An exposed β-strand poses a particular chemical problem: its backbone offers hydrogen bonds to almost any partner strand, so a binder must get its specificity from side chains that suit the surrounding mix of oily and charged groups. Here the strand belonged to a bacterial FAS1-like dehydratase domain-containing protein.

Target sequence: MIDRSFIGHVFDPFTVEVEKGRIRFFARTIGETNPVFTDEAAARAAGYASLPLPPTQLFCLEMDGPDPFLFFNRLGLDFARLLHGEQSFAYQRVVCAGERLTFTQTVADIYDKKNGALEFVLRETAVDDEAGRRVADLKSTLVIRNG

Starting minibinder, 73 residues: MSSKEYEYVAEIEPINDELGFHWEATVTVREKQNGNWMPIFMKTFPWETEEEALSKARKFGEEYIKEKLKKEN

This is the structural model for those sequences.
């Protein structure tokens, strides 16, 4: 059973730069065909400073921190038991290549179902720009199978 | 002169993992920016029944857009 005293714990923030090459690669990998995500001239013609970050890529950038497994290891989560849960992303504004984003992860909740056979950790991540303004909120439910 | 335009798409896929067979719905809300549809919100719904997962995804999409339009007015 995951230690419920972690509820409310805030991890040290980390910063990730949004890079053009990673945006192009991600867009091609997910089959995105809109040229604003791969062609900088098209992005600028559409009014962006550079390639806009696809919102789903924020989860990948969250894993680009210096210790991408710190959250899991600190809570003692077994990767062999980890399953997909709910995810959500909400943008306040579009982020473009060249920006630096700061991720702050919080354990928002820990609970179980089926008498502890399934445990759930709700991770909330604040994503802020260099000016400290909120640009996105991420939520992930990590599901652990114990039984 | 222009007001923001929004749309949502709700999609569903079957998942077969260590919990067995189940369905995952995904709602994506897009905003039209300078002639291009840009995703601004996404949420997944991993549920056992197709109907329940899809219904929740559609409700979230509709409510998200309604709230966005209210804040713009």
């Amino acid at each position: 059973m995951i230690d419920r005293s972690f509820i409310g714990h805030v991890f040290d923030p980390f910063t990730v730069e949004v890079e053009k090459g990673r945006i192009r690669f991600f867009a091609r990998t997910i089959g995105e065909t809109n040229p604003v995500f791969t062609d900088e001239a098209a992005a600028r013609a559409a009014g962006y400073a550079s390639l806009p970050l696809p919102p789903t890529q924020l989860f990948c950038l969250e894993m680009d921190g210096p210790d991408p497994f710190l959250f899991f290891n600190r809570l003692g989560l077994d990767f062999a038991r980890l399953l997909h849960g709910e995810q959500s992303f909400a943008y306040q504004r579009v982020v473009c290549a060249g920006e630096r984003l700061t991720f702050t992860q919080t354990v928002a909740d820990i609970y179980d179902k089926k008498n502890g056979a399934l445990e759930f950790v709700l991770r909330e991540t604040a994503v802020d720009d260099e000016a400290g303004r909120r640009v996105a909120d991420l939520k992930s439910t990590l599901v652990i199978r114990n039984g | 002169m222009s007001s923001k335009e929004y749309e949502y798409v709700a999609e569903i896929e079957p998942i077969n993992d260590e919990l067995g067979f189940h369905w995952e719905a995904t709602v994506t809300v897009r905003e039209k920016q300078n002639g291009n549809w840009m995703p601004i919100f996404m949420k997944t719904f991993p549920w056992e029944t197709e109907e329940e997962a899809l219904s929740k995804a559609r409700k979230f999409g509709e409510e998200y857009i309604k709230e966005k339009l209210k804040k713009e007015n």

All structures were computed, and each change in binding reflects how a structure prediction model rated the variant's interface, with nothing measured. At the start, the binder's third strand paired with target Q87, F89 and Y91. Each variant made one swap in the baseline, the best design up to that point.

## Variant 1: M38Y

Binder M38, on the third strand, rested against target F37, Y48 and P52. Swapping it for tyrosine was predicted to be neutral, and the baseline stood. The ring touched target V94 instead, perhaps trading one set of contacts for another of similar worth.

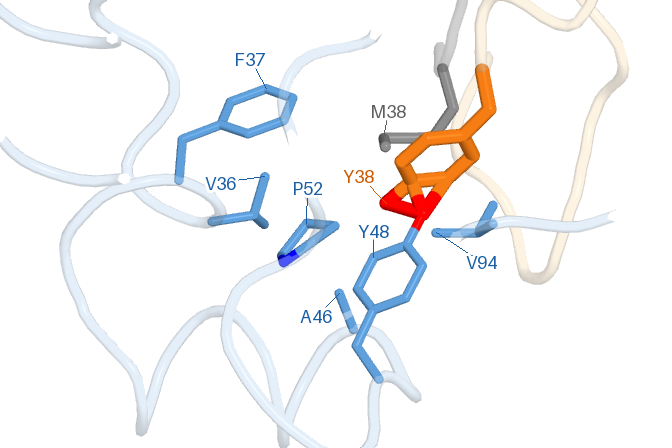
M38Y, with the old side chain gray, the new one orange, and target residues including F37, Y48, P52 and V94 blue. Here and below, any dashes link polar atoms that lie close in one sampled model; the text goes by what most predictions agree on, which may be fewer bonds.

## Variant 2: Y64F

Y64F removed a hydroxyl from a residue in the binder's helix that had no consistent contact with the target. Predicted affinity stayed about level, so tyrosine remained. Phenylalanine made no lasting contact either, suggesting that the hydroxyl mattered little.

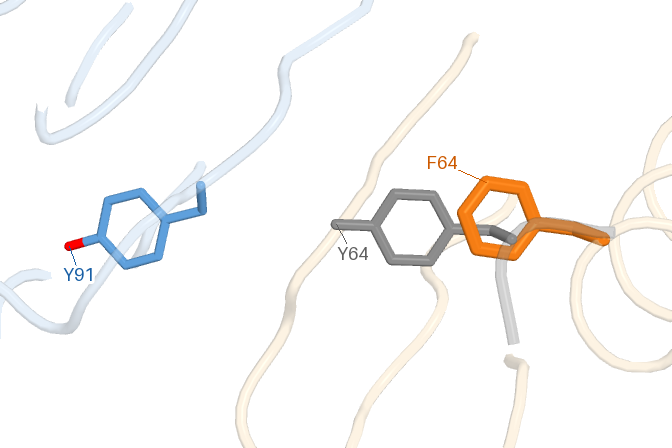
Y64F, shown with target Y91.

## Variant 3: F41A

On the pairing strand, binder F41 lay against target F89 and A90. Trimming it to alanine was predicted to strengthen binding, and this became the baseline. A41 touched only A90. The lost contact does not explain the gain, though a smaller side chain may have let the strands settle together more easily.

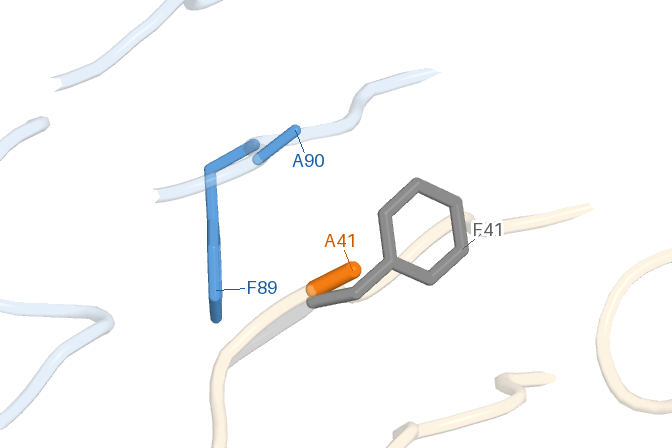
F41A beside target F89 and A90.

## Variant 4: L19E

L19E put a charge on a binder loop residue that touched target L83 and R145. Predicted binding hardly changed, and the swap was set aside. Glutamate kept the L83 contact but formed no salt bridge with R145: opposite charges in the same neighbourhood do not necessarily pair.

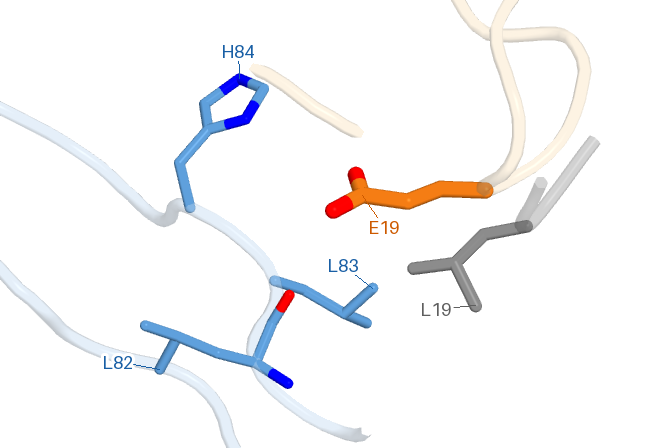
L19E near target L82, L83 and H84, with the old binder laid onto the new pose.

## Variant 5: M38S

In this baseline, binder M38 leaned on target F37. With serine in its place, predicted affinity fell, so methionine stayed. Serine only grazed target Y48, while binder Q33 and N34 lost their hydrogen bonds to the target. A short polar group probably left this hydrophobic patch uncovered.

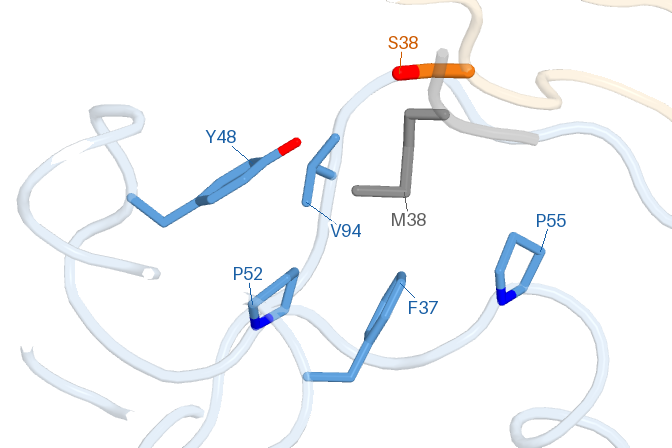
M38S among target F37, Y48, P52, P55 and V94.

## Variant 6: M38W

M38W replaced the same methionine, still against target F37, with tryptophan. Predicted affinity rose, and the swap was carried forward. The indole reached target F37, P52, P55 and V94. Its broad face likely covered enough nonpolar surface to outweigh a lost hydrogen bond between binder Q33 and target Y48.

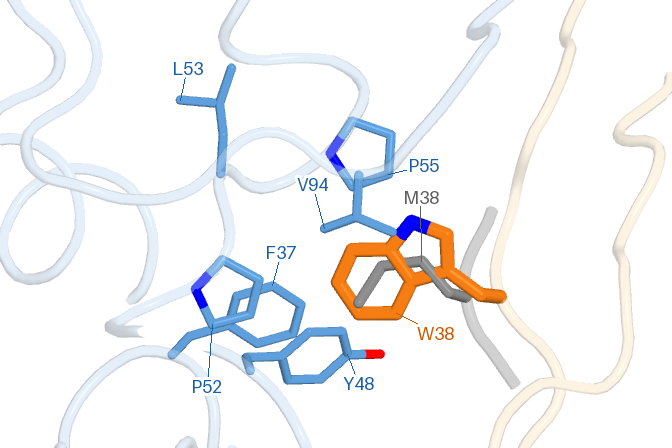
M38W among target F37, P52, P55 and V94.

## Variant 7: E24M

Binder E24, on the second strand, had no stable target contact when it was swapped for methionine. Predicted binding was far weaker, and glutamate was retained. Methionine found no steady partner either, so the contacts leave this large loss unexplained.

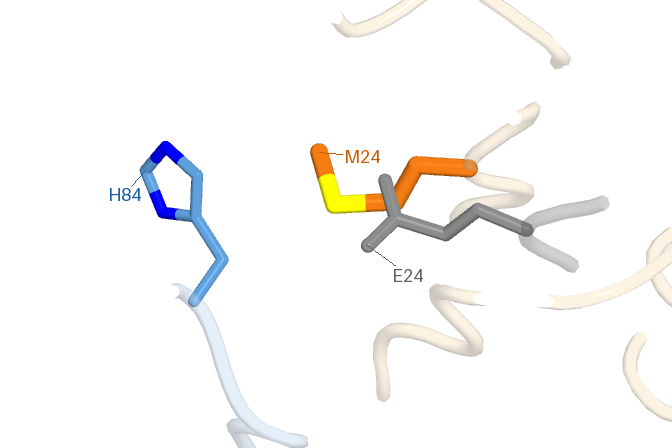
E24M, shown with target H84.

## Variant 8: N34Y

From a binder loop, N34 hydrogen-bonded to the backbone of target A46. A swap to tyrosine was predicted to be deleterious and was dropped. The ring lay against target A46 and G47 without that bond, apparently a poor exchange for a well-placed amide.

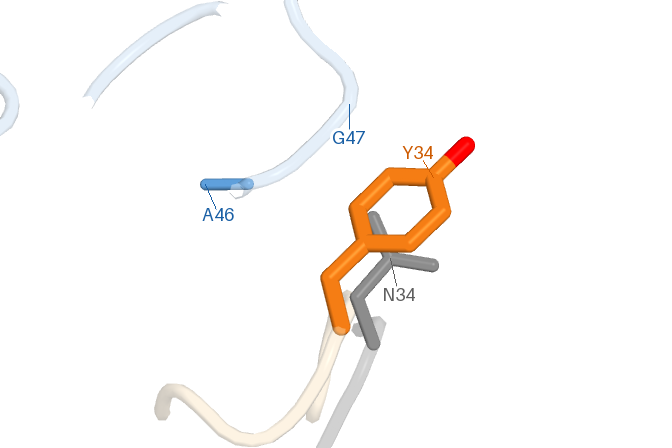
N34Y beside target A46 and G47.

## Variant 9: W38Y

W38Y changed the binder aromatic that spanned target F37, P52, P55 and V94. Predicted affinity fell sharply, leaving tryptophan in place. Tyrosine lost P52, although it hydrogen-bonded to the backbone of target L53 and binder Q33 regained its bond to target Y48. The patch seemed to reward broad coverage over added polar contacts.

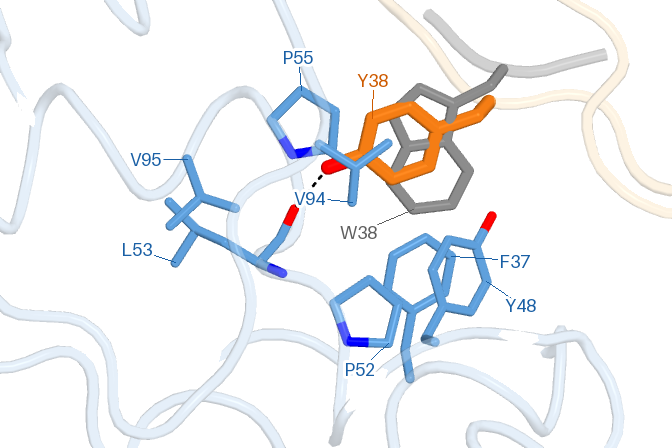
W38Y with target F37, P52, L53, P55 and V94.

## Variant 10: Q33F

Binder Q33, on the second strand, only brushed target Y48 and V94. With phenylalanine there, the design was less likely to bind, by the model, and the baseline held. F33 did settle against Y48, so the contacts offer no clear reason for the decline.

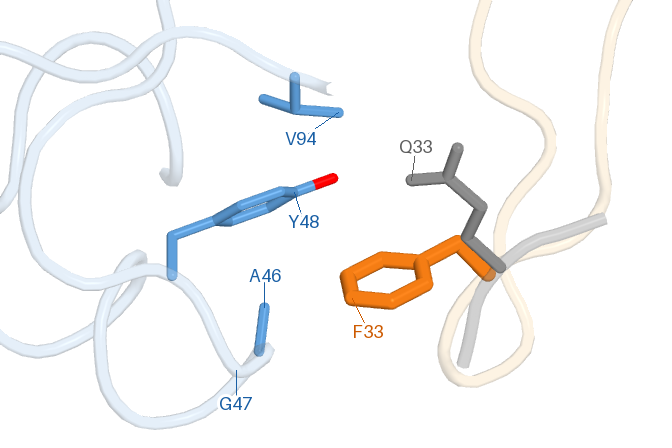
Q33F near target A46, G47, Y48 and V94.

## Variant 11: E24H

E24H placed histidine at binder position 24, where glutamate still lacked a persistent target contact. The swap was predicted to weaken binding greatly and was discarded. Histidine gained no steady contact. Since both replacements removed a carboxylate, the negative charge may have mattered in a way these contacts did not reveal.

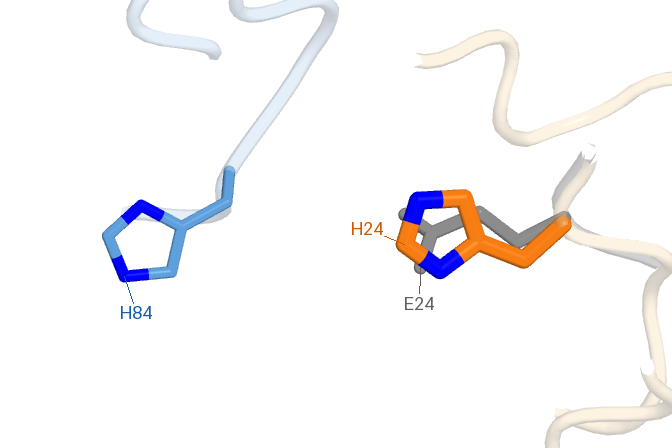
E24H, shown with target H84.

## Variant 12: T44H

Binder T44 held target Q87 through a backbone pairing and a further hydrogen bond from its hydroxyl to the Q87 backbone. Predicted binding was weaker with histidine, so threonine stayed. Only the pairing survived. Losing the side-chain bond plausibly cost more than was gained as binder F45 and W47 met target E86 and L83.

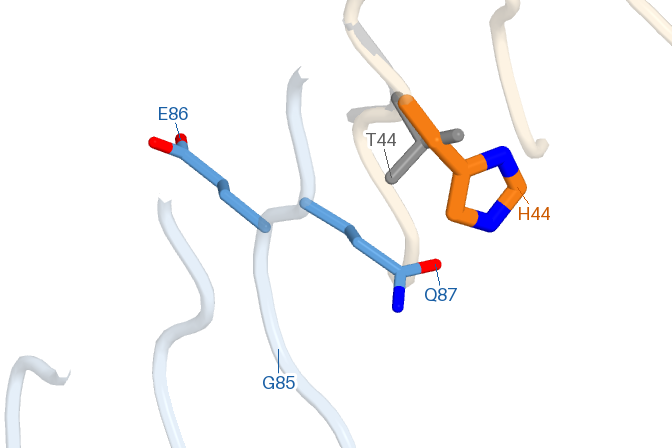
T44H alongside target G85, E86 and Q87.

## Variant 13: I40M

Binder I40 engaged target Y91 through a backbone hydrogen bond. Swapping it for methionine was predicted to be beneficial, giving a new baseline. M40 preserved the bond and added side-chain packing against target Y91 and R93, probably because its longer, unbranched chain could reach farther.

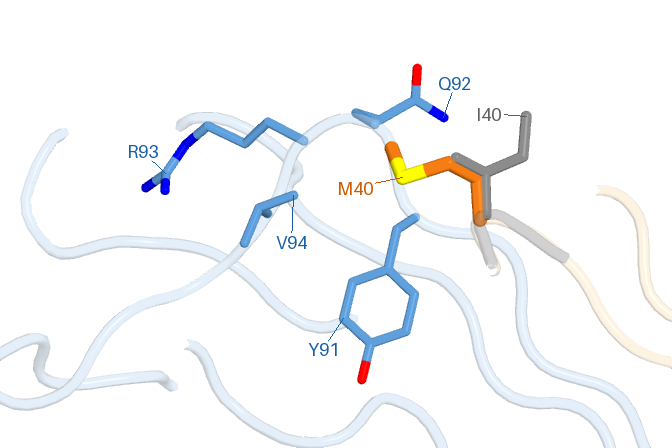
I40M alongside target Y91, Q92, R93 and V94.

## Variant 14: T44R

T44R exchanged the binder threonine, with its two hydrogen bonds to target Q87, for arginine. Predicted affinity was essentially unchanged, and the swap was not kept. Arginine maintained the backbone pairing and made its own hydrogen bond to Q87, which may be why it was tolerated where histidine was not.

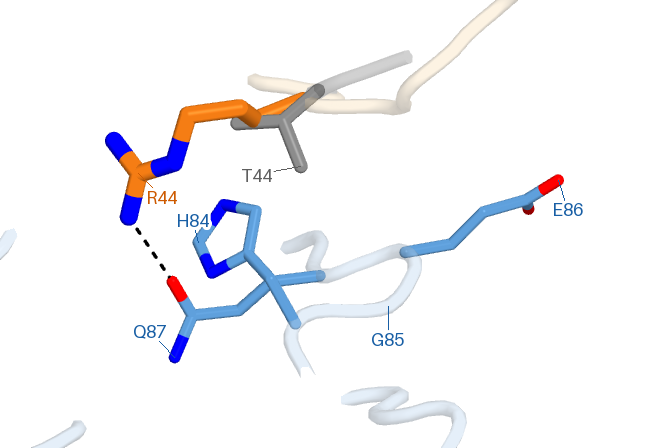
T44R with target H84, G85, E86 and Q87.

## Variant 15: Y64V

Binder Y64 now made glancing contact with target A90 and Y91. On swapping it for valine, predicted affinity fell, and tyrosine remained. Valine had no consistent target contact. Given that phenylalanine had been tolerated, an aromatic ring may have supported the binder's fold or the rim of the interface; valine also suits helices less well.

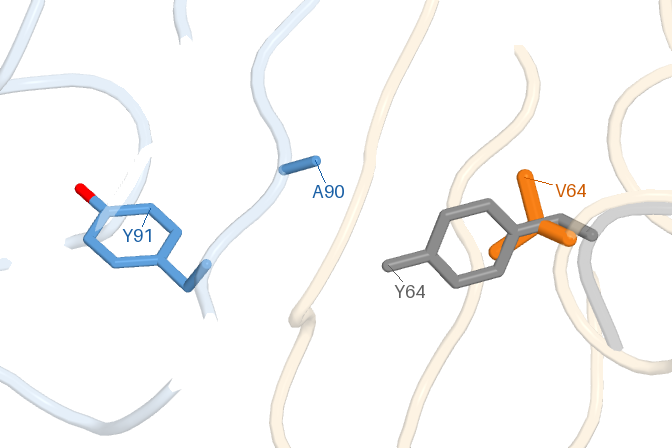
Y64V, shown with target A90 and Y91.

## Variant 16: P46L

Binder P46, on the pairing strand, sat against target G85 and E86. Predicted binding was stronger with leucine, which joined the baseline. L46 also reached target H84 and made a backbone hydrogen bond to E86. Proline lacks a backbone NH, so supplying one may have extended the pairing. Elsewhere, binder E18 gained a salt bridge to target R145 and binder L19 met target L118, while binder K43 lost its salt bridge to target E86.

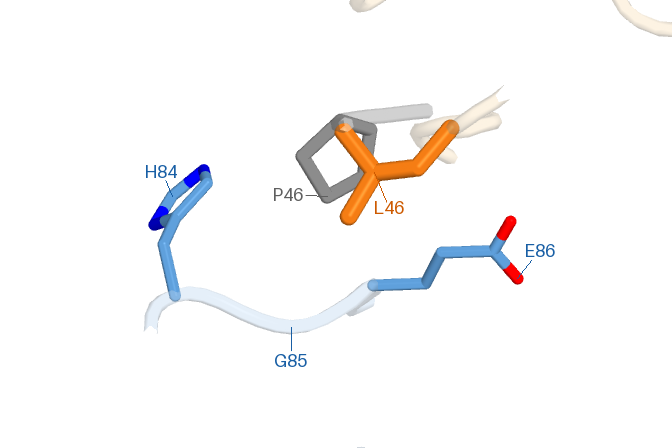
P46L beside target H84, G85 and E86.

## What the predictions favored

The best design carried M38W/I40M/F41A/P46L. Its predicted binding was far stronger than that of the start, and its interface was modelled with confidence.

Final sequence: MSSKEYEYVAEIEPINDELGFHWEATVTVREKQNGNWWPMAMKTFLWETEEEALSKARKFGEEYIKEKLKKEN

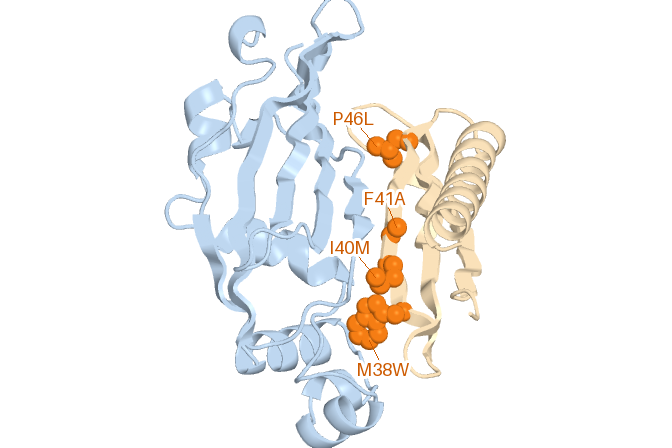
The final complex, with the target pale blue, the binder pale orange, and side chains that differ from the start as orange spheres.

The predictions favored a binder strand whose positions 40, 42 and 44 paired with target Y91, F89 and Q87. Along it, they preferred tryptophan at 38 for the hydrophobic patch around target F37, flexible methionine at 40, small alanine at 41, a side chain at 44 that hydrogen-bonded to Q87, and leucine over proline at 46.

Beyond that strand, they favored keeping binder Q33 and N34, an aromatic ring at 64, and especially E24, which hydrogen-bonded to target H84 in the final model. The swaps to avoid, by the model, were those that shrank the tryptophan at 38, removed the carboxylate at 24, put aromatic rings at 33 or 34, or gave up the side-chain hydrogen bond at 44.